Designing a minibinder against a bacterial HU family DNA-binding protein

Target sequence: MKKIRKAIRPKNTRTNSYTQSEFVENIRQFCGLSKRSEAKELCEDISAFIKDSLRRGYRIPLLGLGKMYVRKTKARMGRNPATGEPIQIPARKRVRFSPAKALKEAVL

Starting binder sequence: SRELYREAMRRVRRVAEEHPDDGDLQLRTLREALRELREAGFPPEDQFDFLISGLLLAYEIRERAAQ

The site on this HU family protein combines hydrophobic helix residues (Phe30, Leu42, Ile46, Phe49) with a loop at Gly32 to Ser34, acidic Asp45, a stretch from Tyr58 to Leu63, and a basic N-terminus. The binder meets it with its second and third helices. All structures and binding effects here are computed, and none has been tested experimentally.

Every mutation is in the binder. Each design is built from and compared with the working design, the best so far.

Q: Is predicted binding lower or higher after Asp24Ser, Thr29Ala, Gln47Leu and Tyr59Arg?

A: Lower, with no reliable pose, so the starting binder stays. Asp24 had hydrogen-bonded to target Ser34, while Tyr59 lay against target Lys2 and Phe30. Serine may fall short, and arginine may be repelled by the basic N-terminus, but the mutations cannot be judged separately.

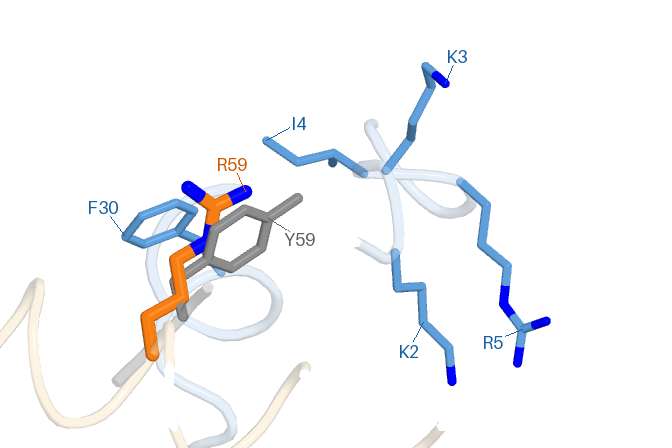
Tyr59Arg near target Lys2, Arg5 and Phe30, with the old side chain gray, the new one orange and target residues blue. Dashes in these pictures mark polar contacts in a single prediction; the text follows the consensus of the predictions, so the two can differ.

Q: How does Tyr59His rate: helpful, harmful or neutral?

A: It is predicted to help, and joins the working design. Tyrosine touched target Lys2 and Phe30 and hydrogen-bonded to the Lys3 backbone. Histidine gives up the N-terminal contacts, stays against Phe30 and bonds to that residue's backbone. The smaller polar ring seems better matched to this spot.

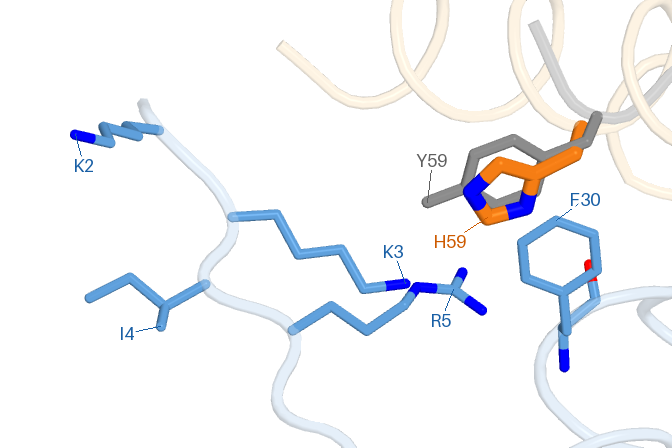
Tyr59His with target Lys2, Lys3 and Phe30.

Q: Do Ala8Leu, Phe48Ile, Ser53Thr and Ala58Gly do anything to binding?

A: Yes, they strengthen it in the model, and all are kept. Phe48 spread across target Ile46, Phe49, Ile50, Ile60 and Leu62; isoleucine covers Phe49, Ile60 and Pro61. Binder Glu45 now reaches target Pro61, and Gln47 settles against target Phe49, perhaps because the helix sits differently. Position 53 still only grazes target Leu63, and positions 8 and 58 make no lasting contact. No single mutation can claim the gain.

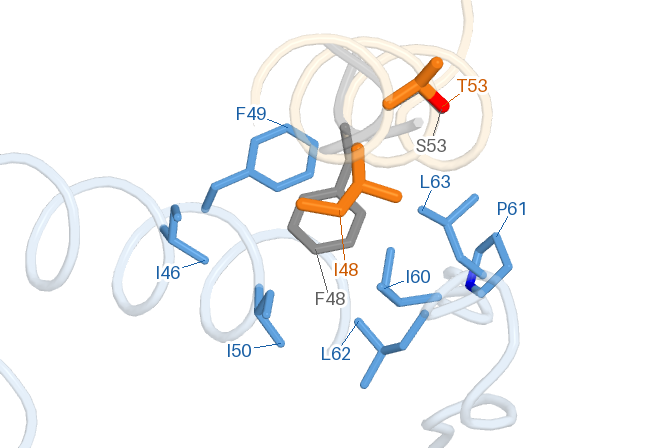
Phe48Ile and Ser53Thr with target Phe49, Ile60, Pro61 and Leu63.

Q: How do Leu27Gln, Glu45Asp, Leu51Glu and Gln67His change binding?

A: They sharply erode predicted binding, leaving no dependable pose. Leu27 had rested on target Leu33 and Leu42, and Leu51 on target Ile46. Burying polar or charged groups against such greasy surfaces is costly, a likely explanation.

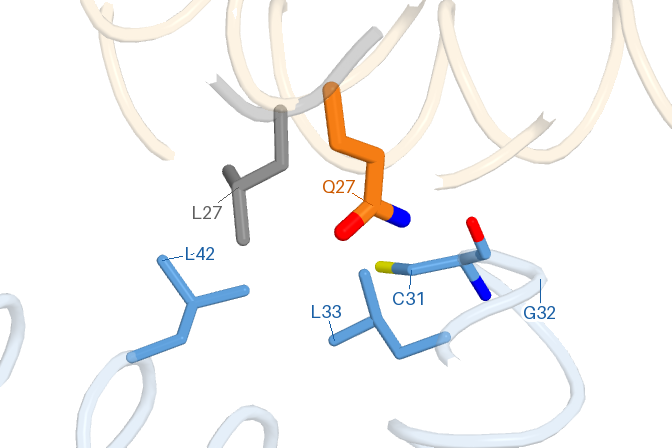
Leu27Gln, overlaid on the earlier pose, near target Leu33 and Leu42.

Q: What outcome would you anticipate from Pro44Met, Gln47Val, Leu51Ala and Leu55Phe?

A: A large predicted decline, with the binder's placement uncertain. Pro44 and Gln47 had shared target Phe49, while Leu51 and Leu55 covered target Ile46 and Leu42. The replacements are all hydrophobic, so shape may be the problem: alanine could leave a gap and phenylalanine could crowd its neighbours.

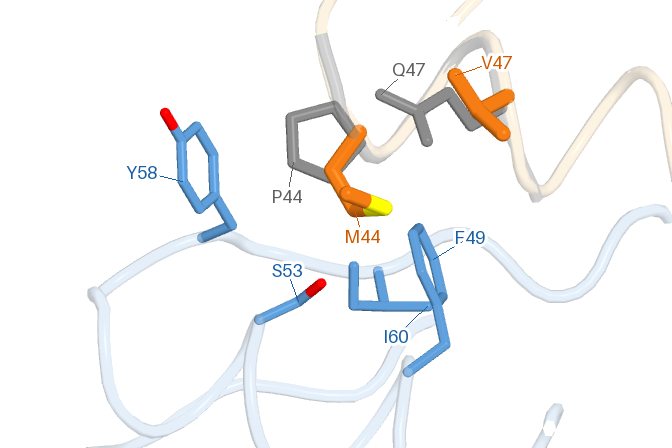
Pro44Met and Gln47Val, superimposed on the earlier pose, beside target Phe49 and Tyr58.

Q: How would you characterise the effect of Pro44Asp, His59Arg and Glu63Arg?

A: Very unfavourable: predicted binding suffers and no clear pose emerges. Aspartate puts a charge where proline met target Phe49 and Tyr58, and the histidine ring at target Phe30 is gone. Glu63 had formed a salt bridge with target Arg5, which arginine would probably repel.

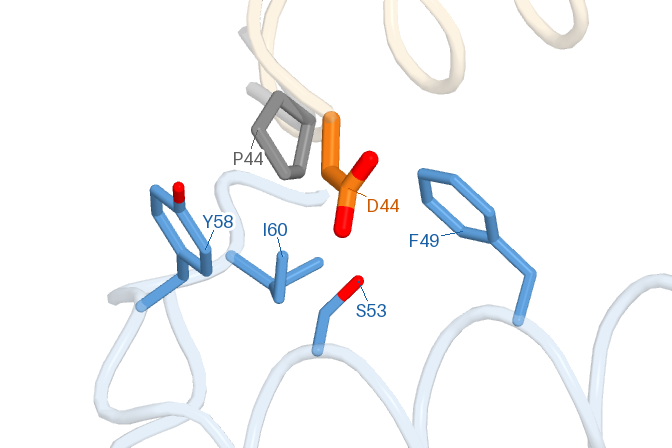
Pro44Asp, placed in the earlier pose, with target Phe49 and Tyr58.

Q: Is modelled binding lower or higher after Asp21Met?

A: Neither; it is essentially the same, and the mutation is not kept. Neither residue makes lasting target contact from this binder loop, which probably explains the indifference.

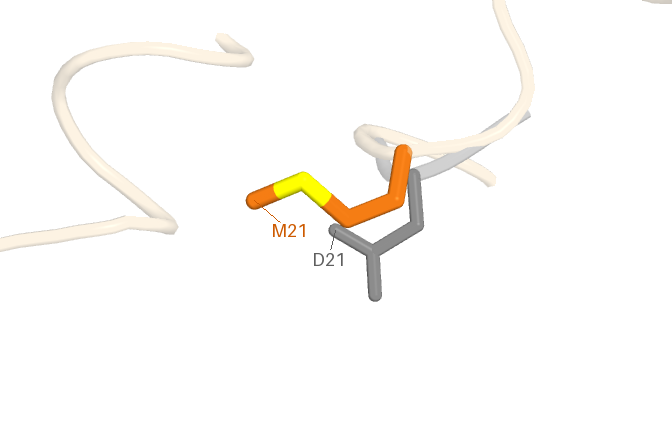
Asp21Met, with no target residue near enough to draw.

Q: Do Leu30Ala, Leu51Phe and Leu56Ile help, hurt or make no difference?

A: They help, by prediction, and all enter the working design. Leu51 touched target Ile46, whereas phenylalanine spans both Ile46 and Leu42. Position 56 stays against target Phe30, and binder position 30 has no steady contact either way. Fuller hydrophobic coverage is a plausible reason, though Leu51Phe is not tested alone.

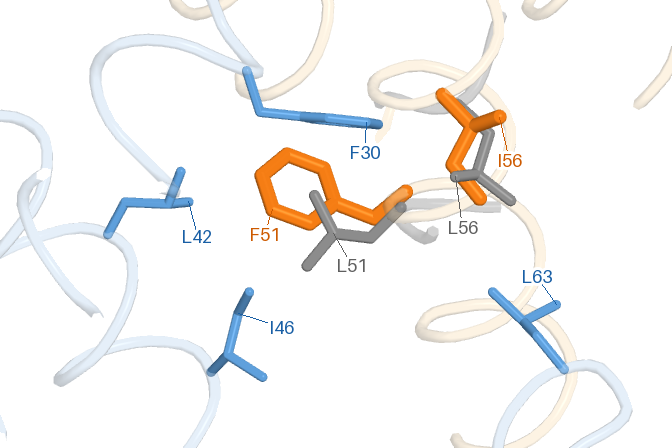
Leu51Phe and Leu56Ile with target Phe30, Leu42 and Ile46.

Q: Do Gly23Glu, Leu27Gly, Arg31Gln and Ile56Val affect binding at all?

A: Yes, they greatly weaken it in the model, which finds no convincing pose. Gly23 had made a backbone hydrogen bond with target Gly32, a close approach that a side chain might obstruct. The other mutations remove the leucine against target Leu33 and Leu42, the charge paired with target Asp45, and some bulk beside target Phe30.

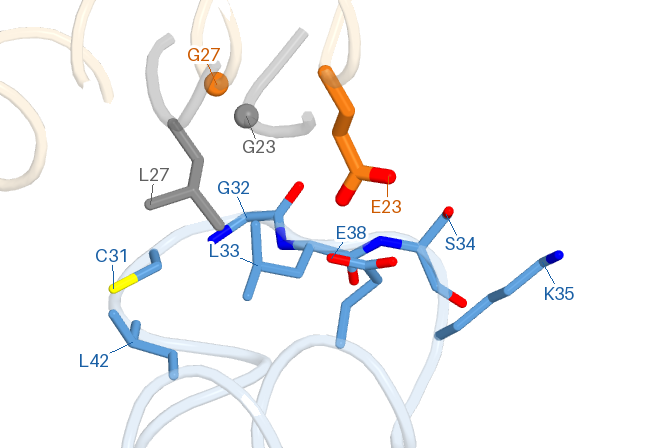
Gly23Glu and Leu27Gly, overlaid on the earlier pose, near target Gly32, Leu33 and Leu42.

Q: Briefly, how does Phe51Val change binding?

A: It severely erodes predicted binding, and the pose becomes unreliable. Phenylalanine had bridged target Leu42 and Ile46, and short, branched valine probably cannot fill that space. Since leucine served earlier, the position seems to need reach more than a ring as such.

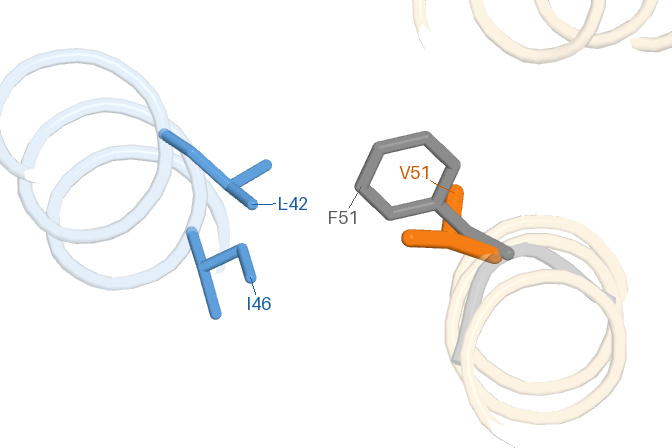
Phe51Val with target Leu42 and Ile46.

Q: If you tried Asp24Glu, Pro44Gln, Glu45Arg and His59Arg, what would you expect?

A: A steep decline in computed binding, without a trustworthy pose. The old residues contacted target Ser34, Phe49, Tyr58, Pro61 and Phe30. Even the conservative Asp24Glu could misplace a hydrogen-bonding group. Arginine at 59 again accompanies a loss, though always alongside other mutations.

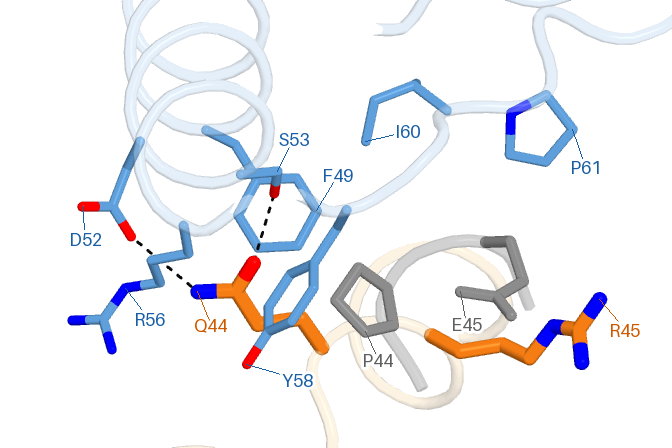
Pro44Gln and Glu45Arg near target Phe49, Tyr58 and Pro61.

Q: How would you describe the effect of Asp21Met, Gly23Thr and Leu27Ile?

A: Strongly unfavourable for predicted binding, with no settled pose. Asp21Met was neutral earlier, so suspicion falls on the others. Threonine may hinder the approach to target Gly32, and isoleucine, branching nearer the backbone, may fit target Leu33 and Leu42 less well.

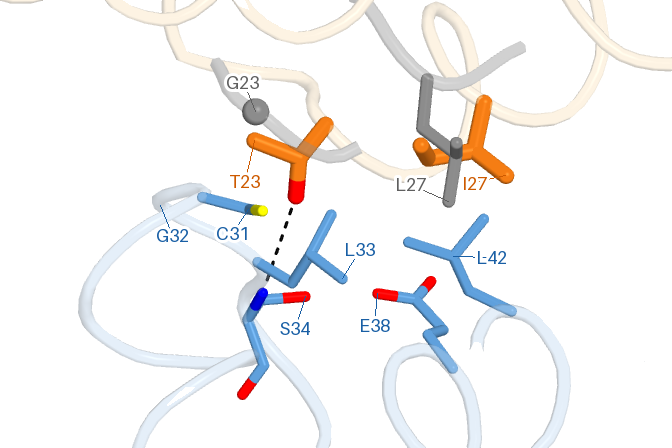
Gly23Thr and Leu27Ile beside target Gly32, Leu33 and Leu42.

Q: Is computed binding lower or higher after Leu27Phe, Glu45Gln, Gln47Met and Gln67Arg?

A: Much lower, and the binder's position is unresolved. Phenylalanine may be too bulky for leucine's place on target Leu33 and Leu42. The residues against target Pro61 and Phe49 change too, as does one brushing target Ile4, so the cause is uncertain.

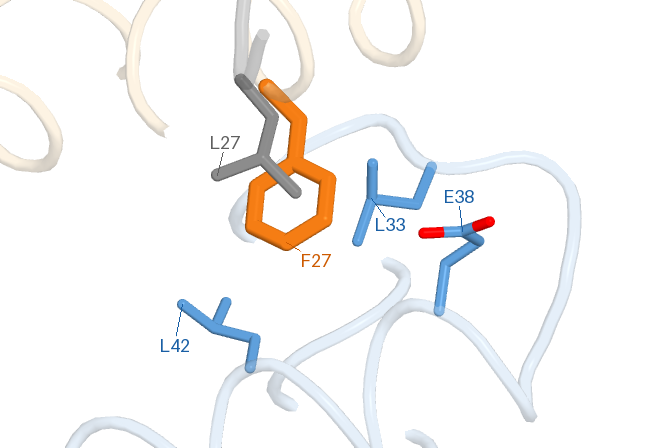
Leu27Phe with target Leu33, Glu38 and Leu42.

Q: How do Glu45Asp, Thr53Trp and His59Val rate: helpful, harmful or neutral?

A: Very harmful, the model predicts, with no credible pose. Valine lacks the side-chain hydrogen-bonding ability that histidine offered at target Phe30. Aspartate shortens the reach toward target Pro61, and tryptophan adds considerable bulk where threonine just skimmed target Leu63.

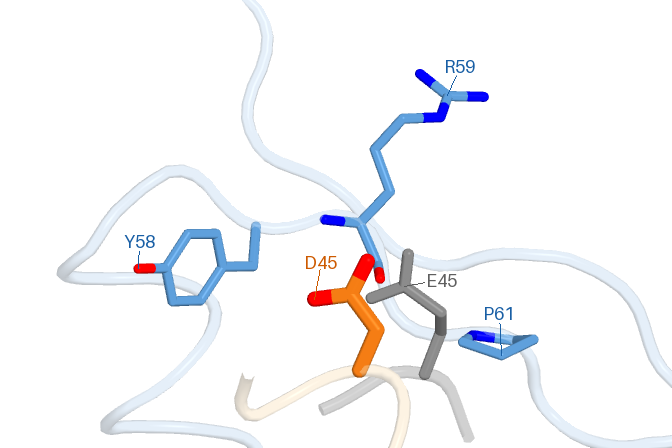
Glu45Asp near target Tyr58, Arg59 and Pro61.

Q: Do Glu45Arg, Ile48Val and Leu55Tyr make any difference to binding?

A: Yes, they are predicted to weaken it greatly, and the pose is in doubt. Leu55 had nestled against target Cys31 and Leu42, where tyrosine's ring and hydroxyl may not fit. Valine offers less surface to target Phe49 and Pro61, and position 45 reverses its charge.

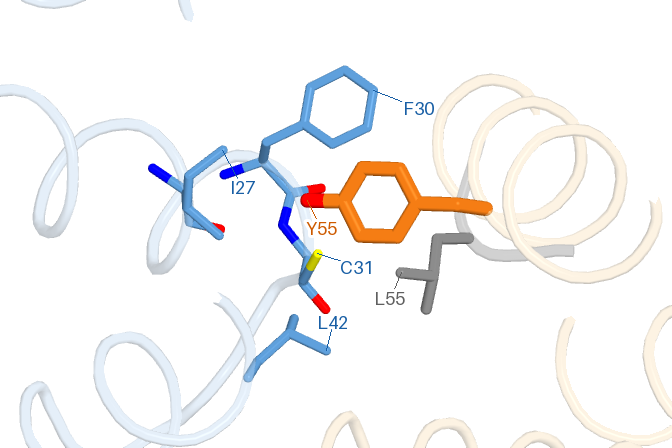
Leu55Tyr, set onto the earlier pose, among target Phe30, Cys31 and Leu42.

Q: In short, what does Glu45His do to binding?

A: It erodes predicted binding, so glutamate stays. Histidine still touches target Pro61. Elsewhere, binder Leu27 and Ile52 gain contact with target Glu38 and Ile46 respectively, while Arg62 loses target Gly32. These shifts do not clearly explain the loss; possibly a negative charge suits the nearby target Arg59.

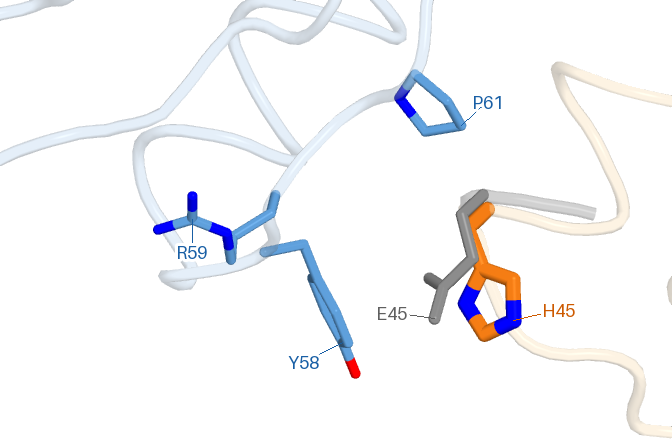
Glu45His with target Tyr58, Arg59 and Pro61.

Q: What would you anticipate from Gly23His, Ile52Val, Arg62Gln and Ala66Ile?

A: A large decline in modelled binding, with no firm pose. Arg62 had hydrogen-bonded to the backbone of target Phe30 and Cys31, which shorter glutamine may not reach. Histidine could crowd target Gly32, and valine may cover target Leu63 less fully. Ala66 had only brushed the target's N-terminus.

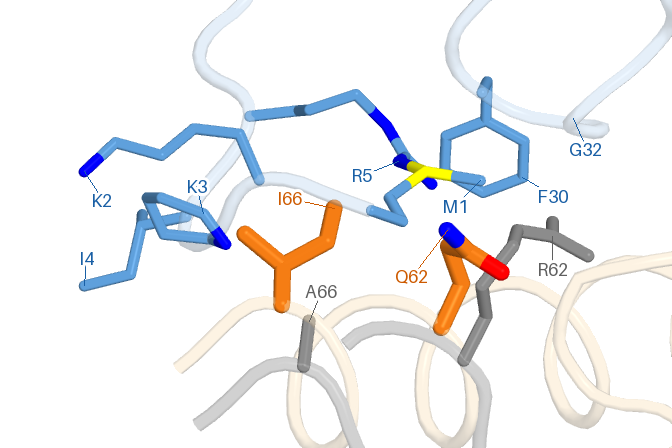
Arg62Gln and Ala66Ile, overlaid on the earlier pose, near target Lys2, Phe30 and Gly32.

The best design overall carries Ala8Leu, Leu30Ala, Phe48Ile, Leu51Phe, Ser53Thr, Leu56Ile, Ala58Gly and Tyr59His. It is predicted to bind far better than the starting binder, with a confidently modelled interface.

Final binder sequence: SRELYRELMRRVRRVAEEHPDDGDLQLRTAREALRELREAGFPPEDQIDFFITGLILGHEIRERAAQ

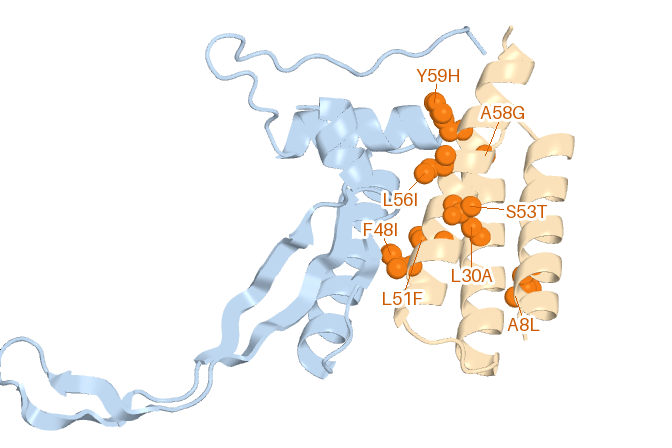
The whole final complex, with the target pale blue, the binder pale orange and side chains that differ from the start as orange spheres.

For this target, the predictions favour a well-fitted hydrophobic core: binder Leu27, Phe51 and Leu55 around target Leu42, with Phe51 also reaching Ile46. Binder Pro44 and Ile48 cover target Phe49, Ile52 meets target Leu63, and Ile56 meets target Phe30.

Around that core, they favour binder His59 and Arg62 bonding to the backbone around target Phe30, Gly23 close to target Gly32, Asp24 at target Ser34, Arg31 opposite target Asp45, and Glu45 by target Pro61.

Single mutations give the clearest predicted preferences: histidine over tyrosine at 59, phenylalanine over valine at 51, and glutamate over histidine at 45. More tentatively, since they come from combined mutations, the predictions argue against polar groups in the core, replacing Gly23 or Leu27, larger rings at 55, and arginine facing the target's basic N-terminus from 59 or 63.